# Designing a nanobody against a bacterial replication protein

The target is a bacterial replication protein, or possibly one domain of it: MAKKLPPAKDWKSREIKDWNSHTFFAYLCDAHRQRRGIDYFSAKGIKIDVSMIKRMYDEFGKEETKMFIDECLKQYRGSAQFKVATFWFMSTYMKAQVMPDVQLAMQRQKQIAVEQDDMDDIEF

The starting nanobody, numbered sequentially like the target, is: QVQLQESGGGLVQAGGSLRLSCAASGSTVSDHDMTWYRQAPGKQREWVATMLPNGGTAYASSVEGRFTLSRDNAKNTVYLQMNSLKPEDTAVYYCNLRKDDEHYWGQGTQVTVSS

The two are predicted to dock like this:
């Protein structure tokens, strides 16, 4: 079924399965402003940010990538010379710890949903 | 041939303080991102704090306000001052130097905080 999607930058109007790298970048900018009170700036440029984001959700999944951004923003505390929590920093220094935790949390979420849904009568 | 040597770990009671040192050879600490990680038993290695060449610092929210990075360029050493220690801070602490997208690691130093 071909259905016209909302604009890619309008992350609030898209289901996560329909987010692309520009949707994620718009989300990152909005979440950063909400959490830090300042505008997001790319460390290596917007093209590199969107490429790194796409590589991440291609490898780990879109829901996992959103949770990764959220968790990194929660954990980051920068000094005056390091105020912006850039995606490059998250990917370089925080991914090795944060992404496995996100993957475990997603597994728990899926397990709880299966136990609460009565769809587990499917044969093996 | 970058080498890092951590020291200063040990056993301390909750509320106490320790200062970790990371002495580098084969590269200059003020030219590179210097990062502390920690790993508790059964957990993933956790980012703790990073110092940039320009002196900017970033901390994980779990340690902000309690831990402080500093460096002594004459000794080519980075320090992590850890105050108000909690049992949750118990871990092996690792120093990391990033040079040309390669990461160099020390052997780690054990920090144990008893309640």
């Amino acid at each position: 079924m071909a259905k016209k999607l909302p604009p890619a930058k309008d992350w609030k109007s898209r289901e996560i399965k329909d987010w692309n790298s520009h949707t994620f970048f718009a989300y990152l900018c909005d979440a950063h402003r909400q959490r830090r009170g300042i505008d997001y700036f790319s460390a290596k440029g917007i093209k590199i940010d969107v490429s790194m984001i796409k590589r991440m959700y291609d490898e780990f999944g879109k829901e996992e990538t959103k949770m990764f951004i959220d968790e990194c923003l929660k954990q980051y505390r920068g000094s005056a010379q390091f105020k912006v929590a850039t995606f490059w920093f998250m990917s370089t220094y925080m991914k090795a710890q944060v992404m496995p935790d996100v993957q475990l949390a997603m597994q728990r979420q899926k397990q709880i949903a299966v136990e609460q849904d009565d769809m587990d009568d499917i044969e093996f | 041939q970058v080498q890092l040597q951590e020291s200063g770990g040990g056993l301390v009671q909750a509320g106490g303080s320790l200062r970790l040192s990371c002495a580098a050879s084969g590269s200059t600490v003020s030219d590179h991102d210097m990062t502390w990680y920690r790993q508790a038993p059964g957990k993933q290695r956790e980012w703790v704090a990073t110092m940039l060449p320009n002196g900017g610092t970033a901390y994980a929210s779990s340690v902000e306000g309690r831990f402080t990075l500093s460096r002594d360029n004459a000794k080519n050493t980075v320090y992590l001052q850890m105050n108000s220690l909690k049992p949750e801070d118990t871990a092996v602490y690792y120093c990391n130097l990033r040079k040309d997208d390669e990461h160099y690691w020390g052997q780690g130093t054990q920090v144990t905080v008893s309640s």

All structures and changes in binding described here are computed predictions, not measurements.

## Trial 1: Asp33Gly

The binder's Asp33, in CDR1, packs against Tyr93 on a target helix and hydrogen bonds to it. With Asp33Gly, predicted binding drops relative to the starting design. The variant has no reliable modelled pose, so its contacts are unknown. Glycine has no side chain, however, and the loss of both interactions is a likely cause.

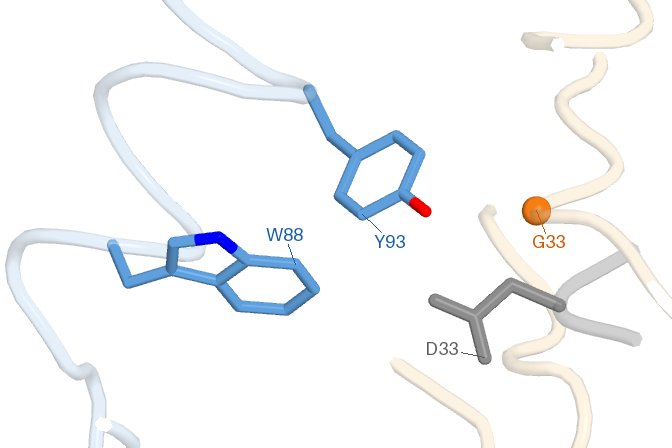
Asp33Gly is shown near target Trp88 and Tyr93, with the old side chain in gray, the new residue in orange and target residues in blue. These views use one predicted model apiece and draw its polar contacts as dashes; some don't hold up in repeat predictions, and the text doesn't count them.

## Trial 2: Asp33Glu

Asp33Glu keeps the carboxylate that faces target Tyr93 but extends it by one carbon. In predicted standing, this variant falls below the running best, still the starting design. It cannot be placed on the target with confidence. Since both deleting and lengthening the side chain cost something, aspartate probably supplies the appropriate reach as well as a hydrogen bond acceptor.

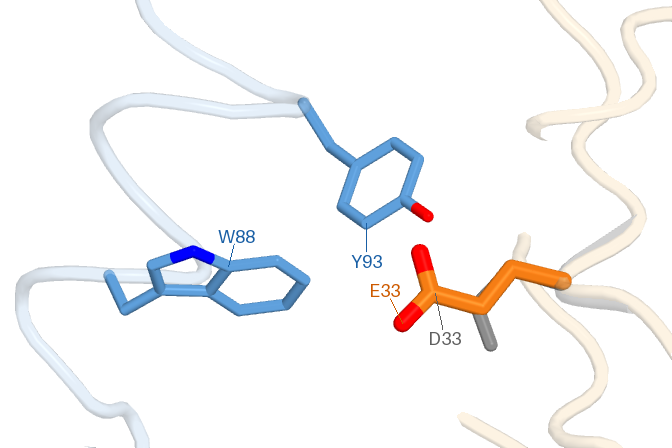
Asp33Glu, overlaid on the earlier pose, is shown with target Trp88 and Tyr93.

## Trial 3: Thr50Phe

The binder's Thr50, in CDR2, rests against Phe89 on the target helix. The Thr50Phe variant shows reduced predicted binding, and its position on the target is uncertain. Pairing aromatic rings can be favorable, but a space that suits threonine may be too small for a phenyl ring.

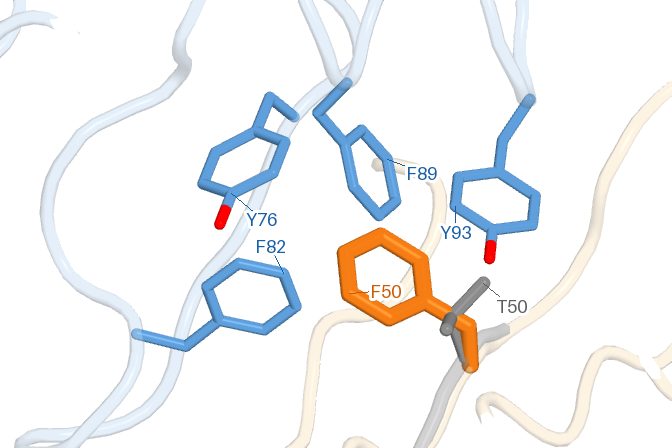
Thr50Phe, overlaid on the earlier pose, is shown among target Tyr76, Phe82, Phe89 and Tyr93.

## Trial 4: Ala58Tyr

The methyl group of Ala58, in CDR2, touches the target's Tyr76 in a strand and Phe82 in a loop. With Ala58Tyr in place, the binder is predicted to underperform the running best by a wide margin. No dependable pose emerges. The binder's residues on either side make backbone hydrogen bonds to the target, so a bulky ring here could push the two chains apart.

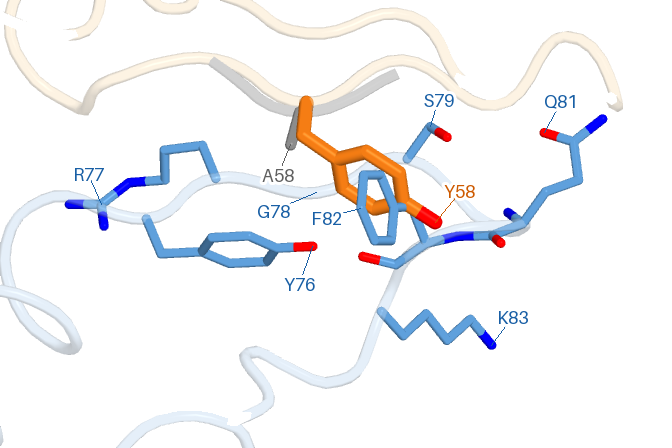
Ala58Tyr, overlaid on the earlier pose, is shown beside target Tyr76, Arg77, Gly78, Ser79, Gln81 and Phe82.

## Trial 5: Asn54Leu

Asn54, in CDR2, only grazes the target's loop residue Gln81. Asn54Leu leaves predicted affinity diminished against the running best. The binding arrangement is unresolved, and so faint an original contact does not explain the loss. One possibility is that a polar residue suits this edge of the interface better than a hydrophobic one.

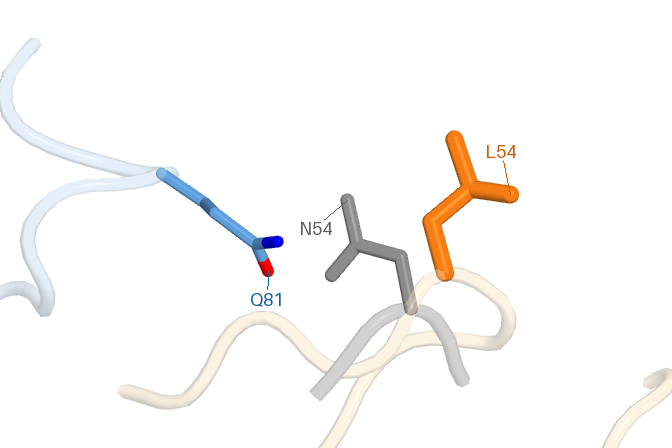
Asn54Leu is shown next to target Gln81.

## Trial 6: Thr35Ile

Thr35, in CDR1, packs against target Tyr93. When Thr35Ile modifies the binder, its predicted affinity falls sharply, and no trustworthy pose remains. Isoleucine keeps threonine's branching but replaces the hydroxyl with an ethyl group. Either the added bulk or the lost polarity could be responsible.

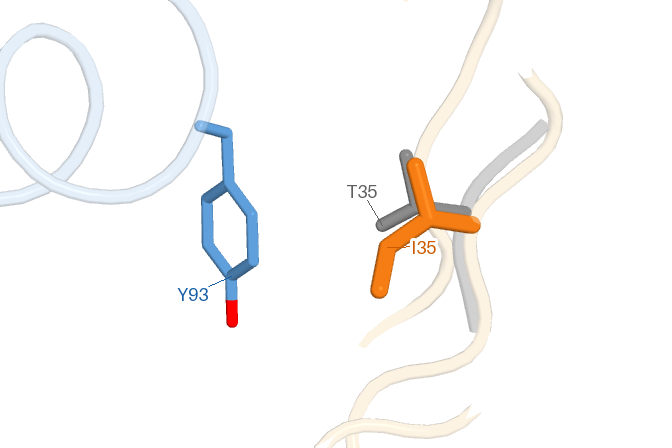
Thr35Ile is shown next to target Tyr93.

## Trial 7: Gly56Ile

Gly56, in CDR2, lies just within reach of the target loop at Ser79, Gln81 and Phe82. Given Gly56Ile, predicted binding drops steeply, and the complex cannot be modelled reliably. Glycine permits close approach and backbone angles that a branched residue resists, so isoleucine may crowd the target or distort CDR2.

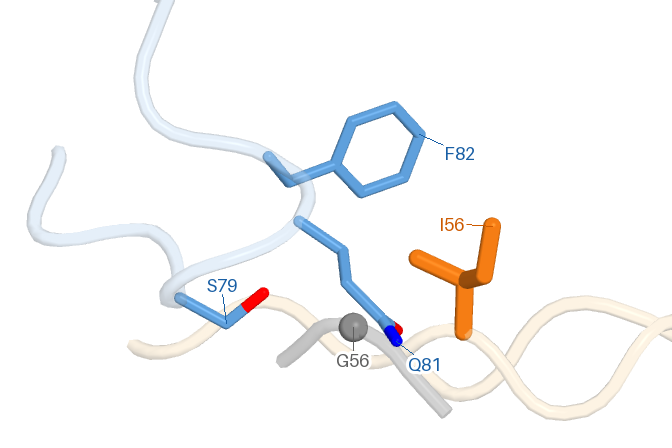
Gly56Ile is shown beside target Ser79, Gln81 and Phe82.

## Trial 8: Gly56Asp

Gly56Asp puts a smaller, charged side chain at the same light contact with the target loop. Its predicted standing is below the running best, although the loss is less severe than with isoleucine. The pose is again uncertain. Because polar and hydrophobic replacements both lose ground, the position probably depends on glycine's small size or backbone freedom.

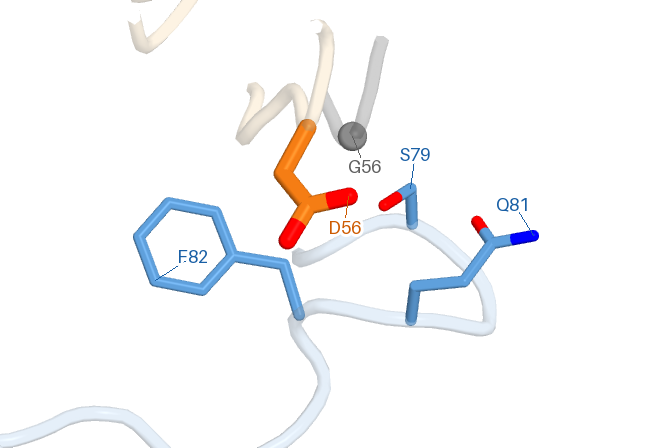
Gly56Asp is shown beside target Ser79, Gln81 and Phe82.

## Trial 9: Leu52Tyr

Leu52, in CDR2, packs against target Phe82. The Leu52Tyr variant shows weaker predicted binding and gives no convincing arrangement of the two proteins. Tyrosine is longer and more rigid than leucine, and its ring may be hard to accommodate beside the target loop.

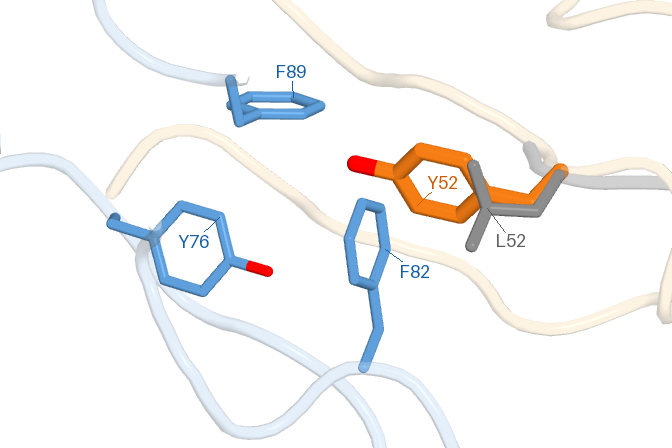
Leu52Tyr, overlaid on the earlier pose, is shown with target Tyr76, Phe82 and Phe89.

## Trial 10: Thr35Met

Thr35Met replaces the threonine against target Tyr93 with a long, flexible side chain. With it in place, the binder is predicted to fall far short of the running best, and its placement is unreliable. Flexibility does not avoid the loss seen with isoleucine. Both replacements are larger and less polar than threonine, which suggests that the site prefers a small polar residue.

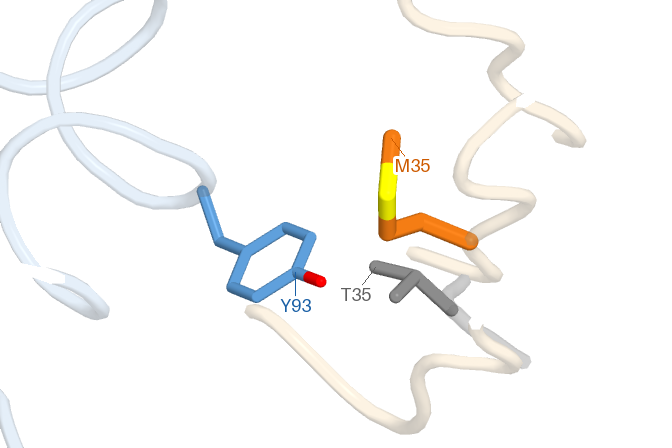
Thr35Met is shown next to target Tyr93.

## Trial 11: Tyr59Val

Tyr59, in CDR2, makes a backbone-to-backbone hydrogen bond with Arg77 in the target strand. Tyr59Val leaves predicted affinity greatly improved over the running best.

Val59 keeps the backbone bond, and the binder's framework residue Glu64, already resting against Arg77, now forms a salt bridge with it. Valine favors an extended backbone and may steady the pairing of the two chains. Removing the ring may also let the charged side chains approach each other. The change is carried forward, making this variant the running best.

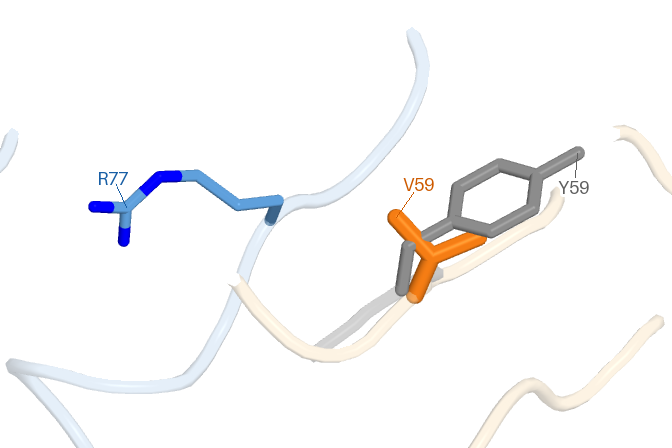
Tyr59Val is shown beside target Arg77.

## Trial 12: Ala58Met

Ala58Met, made on the Val59 design, lengthens the side chain that touches target Tyr76 and Phe82. With this modification, predicted affinity falls markedly, and no credible pose is found. Methionine often packs well against aromatic rings, yet it fares poorly here, as tyrosine does. The simplest inference is that there is room for little more than a methyl group.

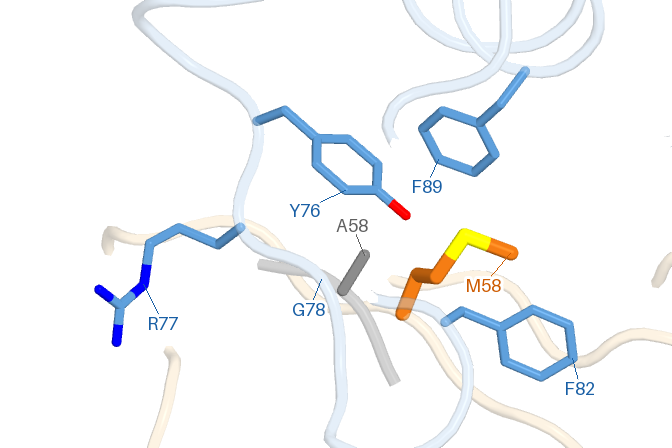
Ala58Met is shown among target Tyr76, Arg77, Gly78, Phe82 and Phe89.

## Trial 13: Arg98Ser

Arg98, in CDR3, lies against Trp88 on the target helix and hydrogen bonds to target Tyr93. Given Arg98Ser, predicted binding drops a long way, and the variant's pose is in doubt. Serine can form hydrogen bonds, but it is probably too short to reach the tyrosine or cover the tryptophan ring.

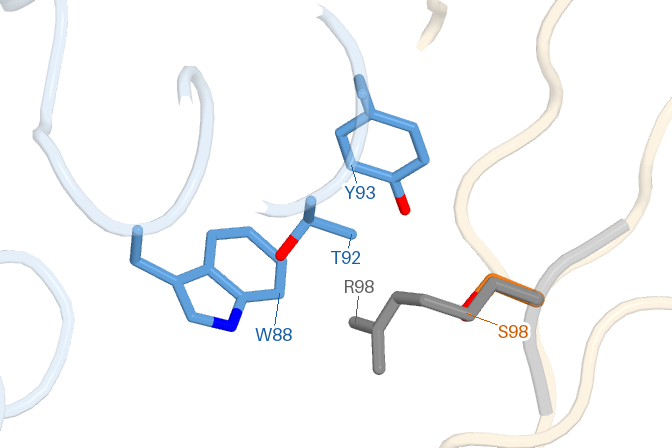
Arg98Ser is shown with target Trp88, Thr92 and Tyr93.

## Trial 14: Leu52Asn

Leu52Asn replaces the leucine on target Phe82 with a polar residue of similar size. In predicted standing, this variant far outperforms the running best.

Asn52 still packs against Phe82 and adds a hydrogen bond to the backbone of target Gln81. The binder's Thr50 also gains contact with Phe82. Loops often leave backbone groups available for bonding, and a compact amide appears to use one here without giving up the packing. Asn52 joins Val59 in the running best.

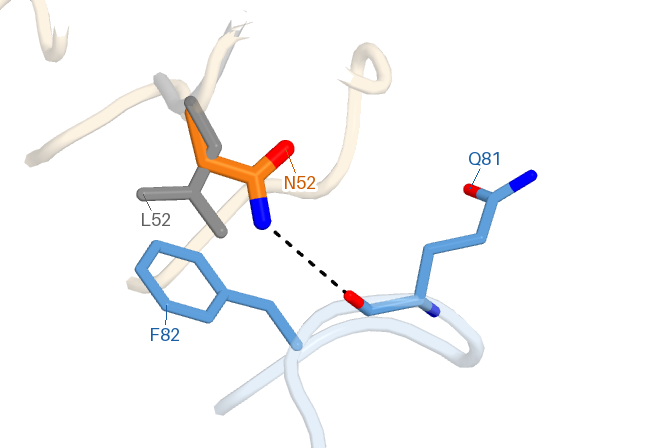
Leu52Asn is shown with target Gln81 and Phe82.

## Trial 15: Thr50Ile

The binder's Thr50 now touches both Phe82 and Phe89 of the target. The Thr50Ile variant shows greatly reduced predicted binding, with no well-defined pose. Even a modest enlargement is unfavorable, so the size of phenylalanine may not be the whole explanation for trial 3. Both changes remove the hydroxyl, and threonine's polarity may matter alongside its fit.

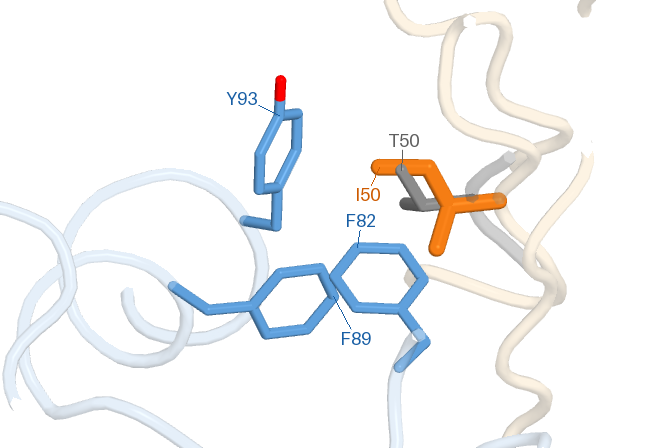
Thr50Ile is shown among target Phe82, Phe89 and Tyr93.

## Trial 16: Asn52Phe

Asn52 bonds to the backbone of target Gln81 and rests on Phe82. With Asn52Phe in place, the binder is predicted to underperform the running best.

Phe52 packs against target Phe82 and Phe89, and the binder's Asn54 gains contact with Phe82. However, the hydrogen bond disappears, and the binder's Thr50 and Ala58 both lose touch with Phe82. The new ring seems to gain its packing at its neighbors' expense, consistent with the result for tyrosine. Asn52 stays.

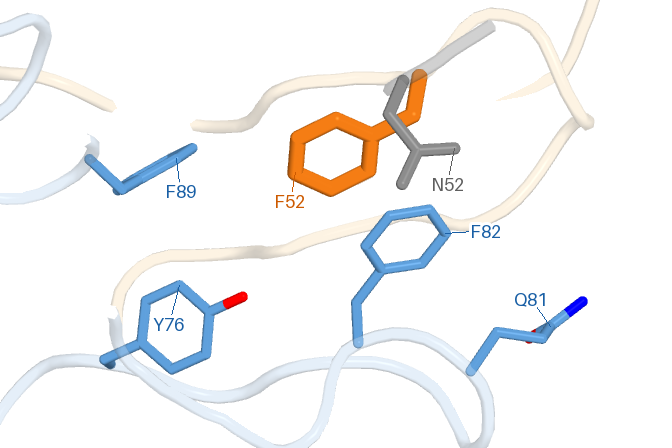
Asn52Phe is shown with target Tyr76, Gln81, Phe82 and Phe89.

## Trial 17: Arg98His

In the running best, Arg98 packs against target Trp88 and Tyr93 and hydrogen bonds to Tyr93. It also lies near the target's Lys44, another positive charge. Arg98His leaves predicted affinity improved over the running best.

His98 keeps the packing and the hydrogen bond, adds contact with target Thr92, and no longer sets a like charge beside Lys44. The binder's His103 gains contact with Tyr93, while Thr35 loses it. Histidine is mostly uncharged at neutral pH and may relieve repulsion while offering the reach and flat surface that serine lacks. This change is carried forward.

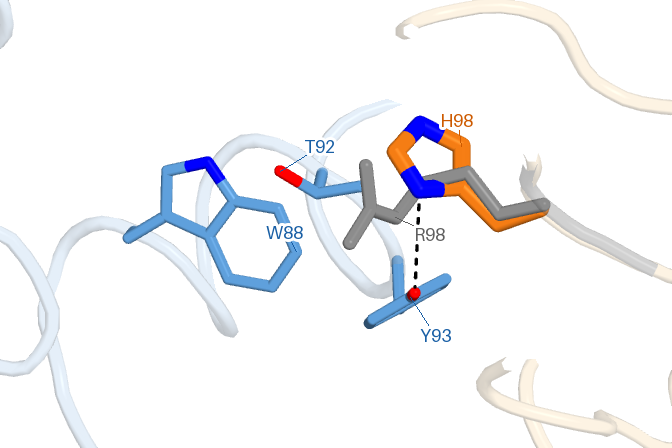
Arg98His is shown with target Trp88, Thr92 and Tyr93.

## The resulting design

The overall best combines Leu52Asn, Tyr59Val and Arg98His. It is predicted to bind far better than the starting nanobody, and its interface is modelled with confidence.

Its sequence is: QVQLQESGGGLVQAGGSLRLSCAASGSTVSDHDMTWYRQAPGKQREWVATMNPNGGTAVASSVEGRFTLSRDNAKNTVYLQMNSLKPEDTAVYYCNLHKDDEHYWGQGTQVTVSS

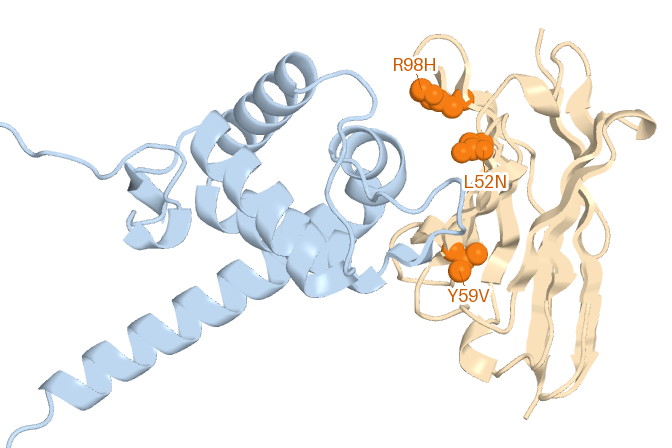
The final complex shows the target in pale blue and the binder in pale orange, with side chains that differ from the start as orange spheres.

## What this target wants from a binder

Along the target's helical surface, the predictions favor side chains that combine packing with hydrogen bonding. Target Tyr93 is central, bonding to the binder's Asp33 and His98 and, through its backbone, to Tyr37. Position 33 favors aspartate's short reach, and position 98 favors a flat, polar, largely neutral side chain. The binder's Trp47 covers target Tyr76, Phe89 and Met94, while its Glu46 and Gln44 touch target Gln97 and Pro100, although these framework contacts are untested by substitution.

Along the target's Gln75 to Phe82 stretch, the predictions favor close backbone pairing through binder residues 57, 59 and 61. Valine is preferred to tyrosine at 59, with the binder's Glu64 pairing with target Arg77. At 52, a compact amide can both bond to the target loop and pack against Phe82.

Above all, the predictions disfavor added bulk, despite the target's many aromatic rings. They favor keeping the binder's Thr35, Thr50, Gly56 and Ala58 small and Asn54 polar, avoiding aromatic rings at 52, and preserving enough side chain at 33 and 98 to reach target Tyr93.